# Mutating a minibinder against a Xuquatrovirus methylase

The surface in question, on the adenine-specific methylase from Xuquatrovirus, is mostly loop, with short helical stretches and a mix of aromatic, aliphatic and charged side chains. Nothing here was made or tested: structures and binding effects alike are predictions.

Target: MKPFYASKTPKELRDCWGTPQWLIDRLSLEFDFAIDAAADEHNRKFPLYFKQGLGFNWADFCPEGKWVWNNPPFSFVDPWVDQWIQCSESDRGVVSIVNAQTGARWFHKALEACSEARFSIGRVAFIHPVTGKRVAGNNLGQVLFVFEPGKLGEKRIGTFKGTK

Starting binder: MRESVIKQYKELKKEGLSEEEIEEILVNNIATALAVQEFVEKGIKNAFSSPNFKLPVKKPDEEVLKILEEAREEAKEIYKEIKKEI

Structure prediction before any mutation:
Amino acid sequence: MKPFYASKTPKELRDCWGTPQWLIDRLSLEFDFAIDAAADEHNRKFPLYFKQGLGFNWADFCPEGKWVWNNPPFSFVDPWVDQWIQCSESDRGVVSIVNAQTGARWFHKALEACSEARFSIGRVAFIHPVTGKRVAGNNLGQVLFVFEPGKLGEKRIGTFKGTK
Amino acid sequence: MRESVIKQYKELKKEGLSEEEIEEILVNNIATALAVQEFVEKGIKNAFSSPNFKLPVKKPDEEVLKILEEAREEAKEIYKEIKKEI
């Protein structure tokens, strides 16, 4: 069977950037991740993943005490923010990574609801979905949002290294 | 699970995805949910672990792979049943 990528425009593929493994390894020392909420079989960071997790009630599928990782499509983040909040209100933790789009309403919705926001020192080099090479997707730094059950709205501010 | 699947189907359809694309997404999501349940029930903690998880895996844990494969086959049947109601 031929890949079905030929039926999609390059624009759709630009939204499927991969998180570098070194960052996942570092975060996994802090957070007990169970599921990658938006991945495919080639870029998933965990054995268990949703291909498009938007619209699923993640707490129904994430074990108690476990966390969900989410690197959402960078051009369409808004509906995922609601999902992060809902999941944490249902007693499951979420860690997400986004570009620091401080002018967007969704960014401030996430910031106001989060337990912690960590701003990157430098830029994270994401993995291009077509070439497999690490590249920066734009000129913005990244933010890790942490949504911890029982601590929503604490809005603690920190930093993280965007490079290995 | 059933209600989440129907809800997601409707949203993906509204966004213009084909029936084949929607099926691929939802079968995968159902399979993931089934596998998580099995891993929890059997106490298989390494199925969730990172940083030790990397794909593709040359010699993955046979028990984890078997559970994932069985979950995918079951998910196909579950999706077929749910689809009858859409």

The 86-residue starting binder has no reliable modelled placement and serves as the first running best.

## Lys11 and His28

What's the binding verdict on lysine in place of Glu11 (helix 1) with histidine in place of Asn28 (helix 2)? Favorable: stronger predicted binding, and both mutations are kept. A defined pose appears, with His28 lying against the target's Tyr49 and Lys51 and hydrogen-bonding to that tyrosine's backbone. Lys11 only grazes the target's Gln52 and Leu54, though the pair shares the credit.

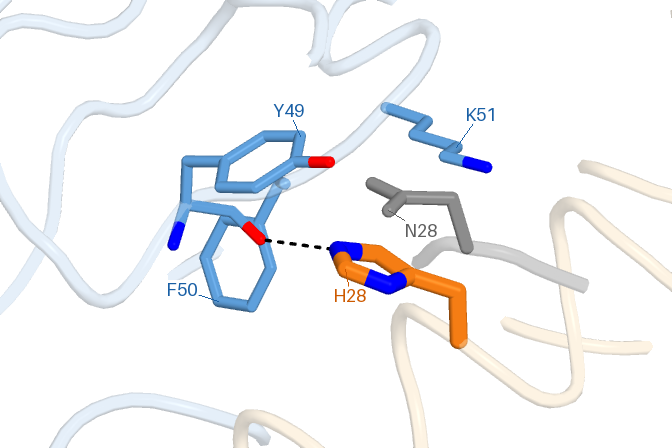
Histidine in place of Asn28 beside target Tyr49, Phe50 and Lys51, with the old side chain gray, the new one orange and target residues blue. Here and below, any dashes link polar atoms that lie close in one sampled model; the text follows the consensus of the predictions, so the two can differ.

## Gly33

Would glycine in place of Ala33, in helix 2, be a step backward? No, a large predicted step forward, giving a new running best. Alanine rested on the target's Phe61, which glycine hardly reaches, and the binder's Thr32 now meets target Ile35. Removing the methyl group probably lets the helix settle closer.

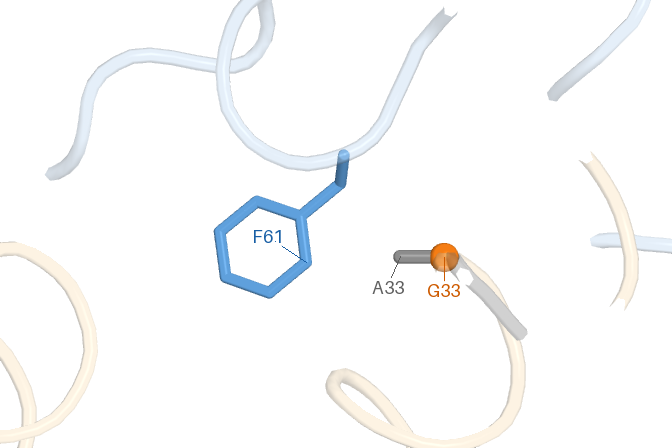
Glycine in place of Ala33, near target Phe61.

## Asn37 and Ile50

Is asparagine in place of Gln37 (helix 2), with isoleucine in place of Ser50 (a loop), likely to harm binding? Yes, predicted binding weakens, and the mutant is dropped. Either amide just brushes the target's Pro63. Serine hydrogen-bonded to target Gln21 and the backbone of target Lys45, which isoleucine's hydrocarbon side chain cannot do, a plausible cause of the loss.

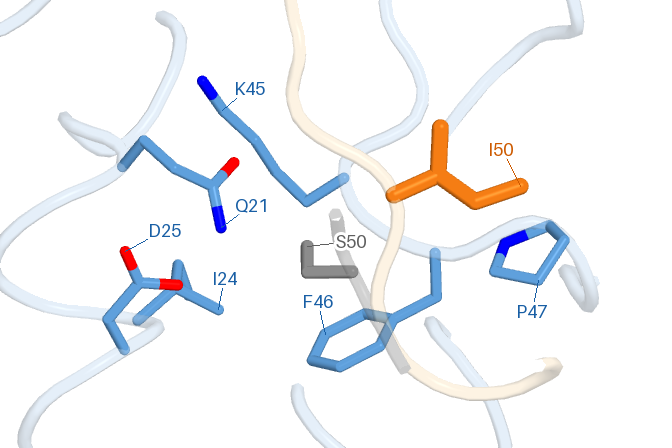
Isoleucine in place of Ser50, near target Gln21, Lys45 and Pro47.

## Asn37 and Tyr48

What's the verdict on asparagine in place of Gln37 with tyrosine in place of the loop residue Phe48? Favorable: modelled binding strengthens, and both carry forward. Asn37 now presses on the target's Pro63 and hydrogen-bonds to the backbone of target Phe61. Tyrosine keeps phenylalanine's contact with target Ala34 but gives up Leu48 and Lys66. The binder's Val36 also reaches target Ala34, and its Lys45 forms a salt bridge with target Asp32, while its Ser50 loses the backbone bond. Neither mutation can be credited alone.

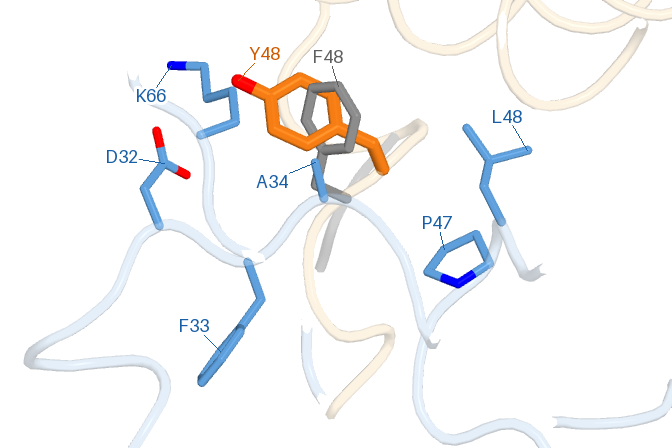
Tyrosine in place of Phe48, near target Asp32, Ala34, Leu48 and Lys66.

## Ile32 and Met33

Would isoleucine in place of Thr32 and methionine in place of Gly33 be a step backward? Yes, predicted binding worsens sharply, and no reliable pose remains. Thr32 nestled among the target's Ile35, Leu48, Tyr49 and Phe50, hydrogen-bonding to the tyrosine's backbone. Isoleucine lacks its hydroxyl, and methionine may crowd target Phe61; either could be responsible.

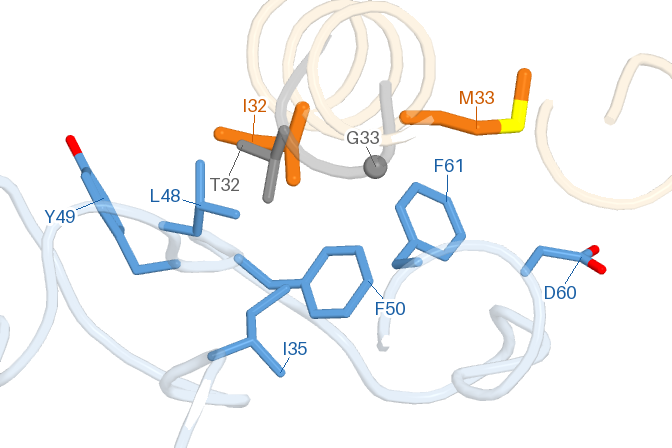
Isoleucine in place of Thr32 and methionine in place of Gly33, near target Ile35, Tyr49, Phe50 and Phe61.

## Tyr33

Is tyrosine in place of Gly33 likely to be harmful? Yes, very much so in the prediction. The ring gains contact with the target's Asp60 and Phe61, but the binder shifts: its Lys11 leaves target Gly55, and its Asn37 leaves target Phe61 and Pro63. With alanine and methionine also faring worse than glycine, this spot seems to have little room.

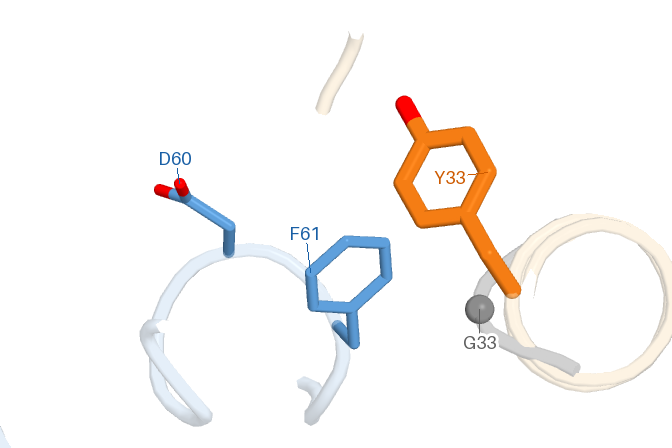
Tyrosine in place of Gly33, near target Asp60 and Phe61.

## Gln24

What's the verdict on glutamine in place of Glu24, in helix 2? Strongly unfavorable: much weaker predicted binding, with no dependable pose. Glutamate formed a salt bridge with the target's Lys51. Glutamine is similar in shape but neutral, so the charge is probably what matters.

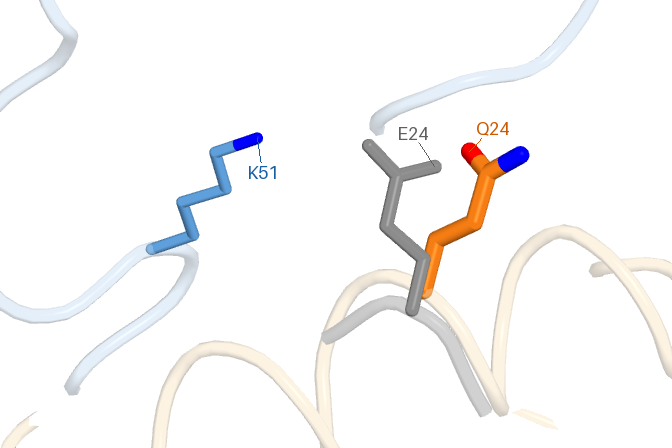
Glutamine in place of Glu24, near target Lys51.

## Asp1 and Leu29

Would aspartate in place of the terminal Met1, with leucine in place of Asn29 (helix 2), set the binder back? Yes, a long way by prediction, and the pose becomes uncertain. Met1 lay on the target's Phe61, a poor partner for a charged group. Asn29 rested on target Phe50 and hydrogen-bonded to the backbone of target Lys51, a bond leucine's side chain cannot make. Either loss could matter.

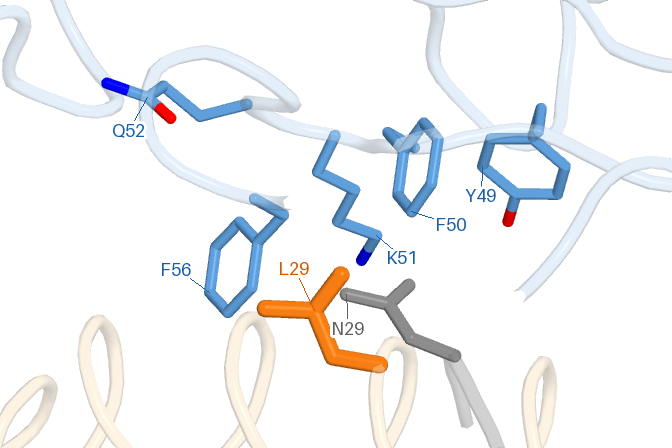
Leucine in place of Asn29, near target Phe50, Lys51 and Phe56.

## Glu37

Is glutamate in place of Asn37 likely to harm binding? No, it is predicted to be about neutral, and asparagine stays. The bond to the target's Phe61 backbone goes, and contact with its Pro63 fades. Meanwhile the binder's Ser4, Leu12 and Phe53 meet target Phe56, Gln52 and Lys45, respectively. Asparagine's contacts appear replaceable.

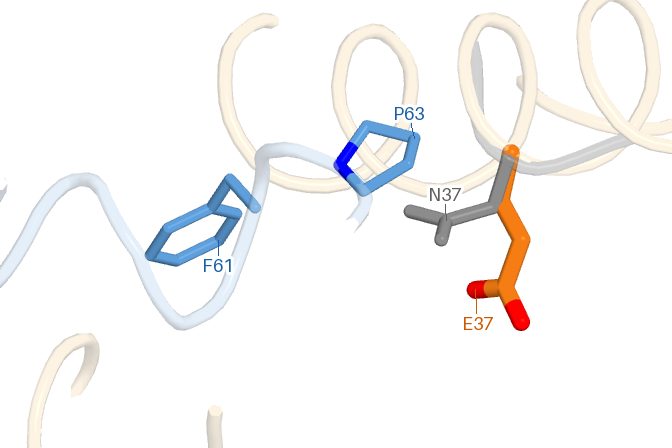
Glutamate in place of Asn37, near target Phe61 and Pro63.

## Gln48 and Thr49

What's the verdict on glutamine in place of Tyr48 with threonine in place of its loop neighbor Ser49? Unfavorable: weaker computed binding, so neither is kept. Glutamine finds no stable partner where the ring covered target Ala34, and threonine, like serine, only skims the surface. The binder's Asn46 gains target Ala34 and Phe46, but its Val36 and Asn37 lose contacts. The missing ring may be the cause.

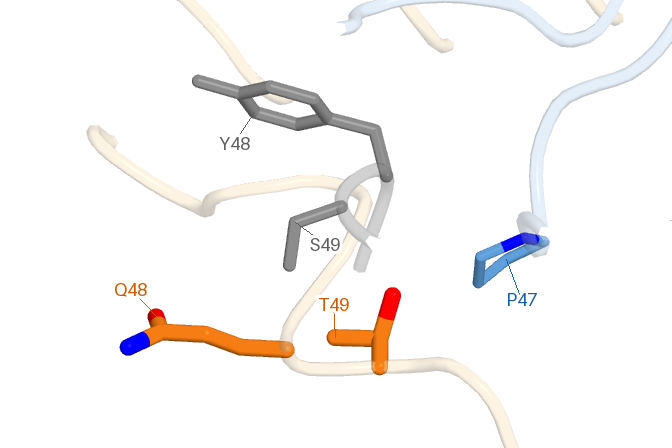
Glutamine in place of Tyr48 and threonine in place of Ser49, near target Pro47, with the old binder overlaid on the new pose.

## Gln29 and Glu39

Would glutamine in place of Asn29 and glutamate in place of Phe39, both in helix 2, be a step backward? Yes, a large one in the model. Gln29 keeps asparagine's contacts and adds the target's Phe56 and Gln52 backbone, but Glu39 scarcely reaches target Leu48, which phenylalanine covered. The binder shifts, and its Val36 and Asn37 lose contacts. Trading a hydrophobic ring for a charge may be costly, though the longer amide could also displace the helix.

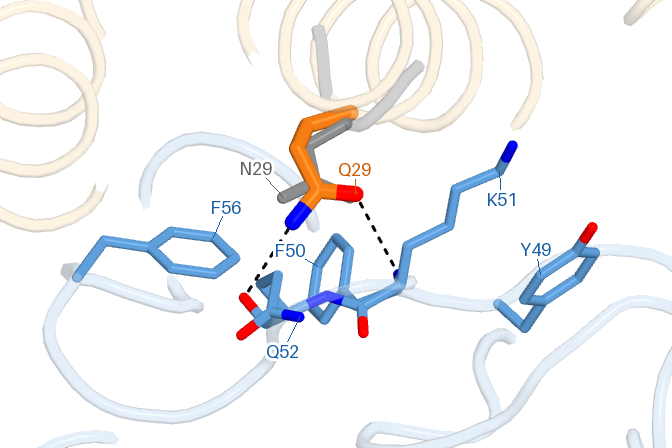
Glutamine in place of Asn29, near target Phe50, Lys51, Gln52 and Phe56.

## Val28 and Tyr68

Is valine in place of His28, with tyrosine in place of Leu68 (helix 3), likely to be harmful? Yes, predicted binding falls steeply, with no trustworthy pose. Valine can supply neither histidine's flat ring nor its hydrogen bond to the target's Tyr49 backbone. Leu68 only grazed target Leu48, so His28 is the likelier loss, but tyrosine's bulk may contribute.

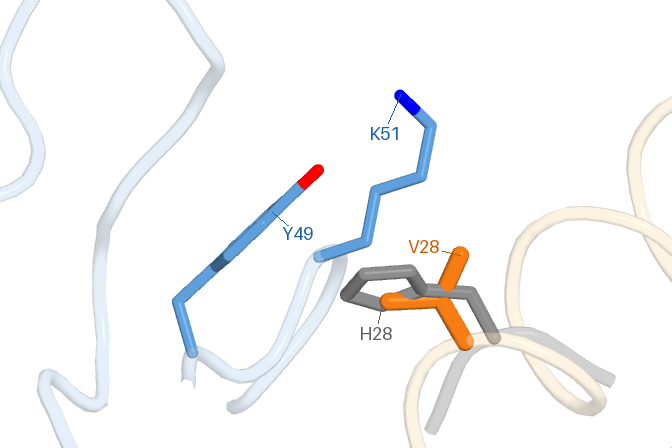
Valine in place of His28, near target Tyr49 and Lys51.

## Pro49

What's the verdict on proline in place of Ser49? Strongly unfavorable: far weaker predicted binding. Serine lightly touched the target's Phe33, Phe46 and Pro47, while proline holds no lasting contact. The binder moves, its Val36 leaving target Ala34 and its Asn37 leaving target Phe61 and Pro63. Proline's constrained backbone may distort the loop.

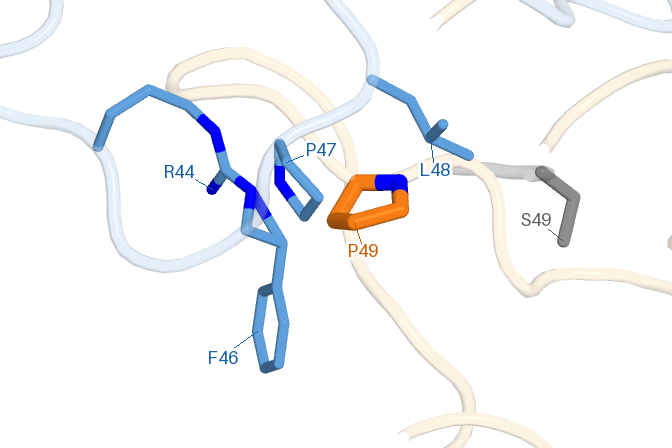
Proline in place of Ser49, near target Phe46 and Pro47, with the old binder overlaid on the new pose.

## Phe8 and Tyr52

Would phenylalanine in place of Gln8 (helix 1) and tyrosine in place of Asn52 (a loop) be a step backward? No, a predicted step forward, and both are kept. Glutamine lay on the target's Phe56, and the ring extends that contact across target Gln52 and Gly55. Tyr52 has no consistent partner, where asparagine brushed target Gln21 and Asp25. In the shifted pose, the binder's Ser4 and Lys11 hydrogen-bond to target Asn57 and the Leu54 backbone, respectively, while its Asn37 lets go. Phe8 is the likelier contributor, though it is not tried alone.

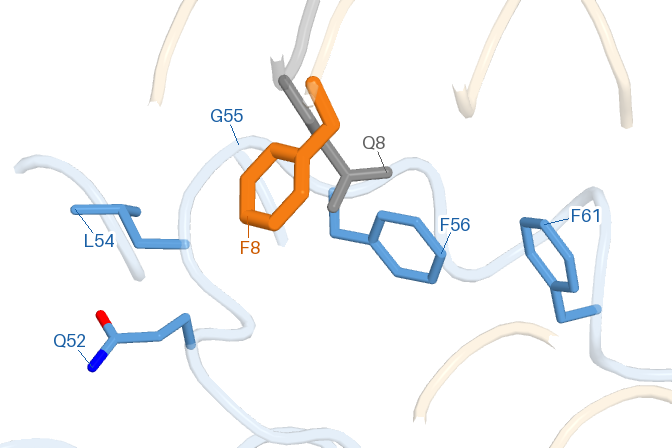
Phenylalanine in place of Gln8, near target Gln52, Gly55 and Phe56.

## Lys51

Is lysine in place of the binder's loop residue Pro51 likely to be harmful? Yes, predicted binding weakens, and proline stays. Neither residue keeps hold of the target, so their contacts do not explain the result.

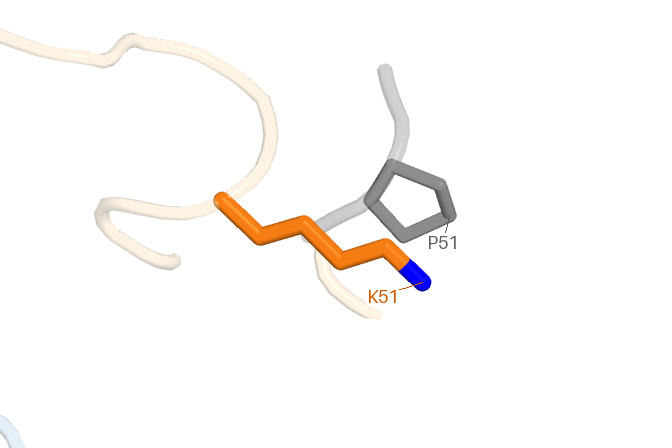
Lysine in place of Pro51, with the old binder overlaid on the new pose and no target residue close enough to draw.

## What this target wants

The best design carries Phe8, Lys11, His28, Gly33, Asn37, Tyr48 and Tyr52. It is predicted to bind far better than the start, with a confidently modelled interface.

Final binder: MRESVIKFYKKLKKEGLSEEEIEEILVHNIATGLAVNEFVEKGIKNAYSSPYFKLPVKKPDEEVLKILEEAREEAKEIYKEIKKEI

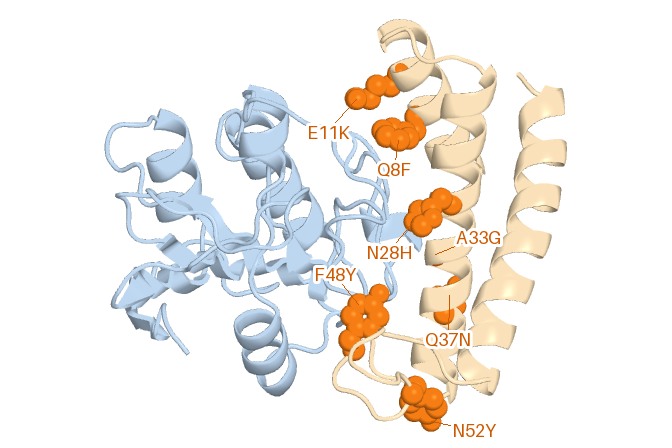
The final complex, with the target pale blue, the binder pale orange and side chains that differ from the start as orange spheres.

The predictions favor a helix 2 that follows the target's loop from Leu48 to Gln52. The binder's His28, Asn29 and Thr32 combine packing with hydrogen bonds to that loop's backbone, while its Glu24 supplies a negative charge for target Lys51. Binder position 33 does best as glycine, Val36 and Phe39 give hydrophobic cover to target Leu48, and position 37 is more forgiving.

On one flank, the models favor the binder's aromatic Phe8 over target Gly55 and Phe56, with polar Ser4 and Lys11 nearby. On the other, its Asn46 hydrogen-bonds to the target backbone, and its Tyr48 ends up bonded to target Arg44 and lying along target Lys45 to Pro47.

In the binder, the predictions argue against bulk at 33, neutralizing Glu24, proline at 49 and lysine at 51. Less certainly, because the evidence comes from paired mutations, they disfavor hydrocarbon side chains at 28, 29, 32 and 50, and losing the rings at 39 and 48.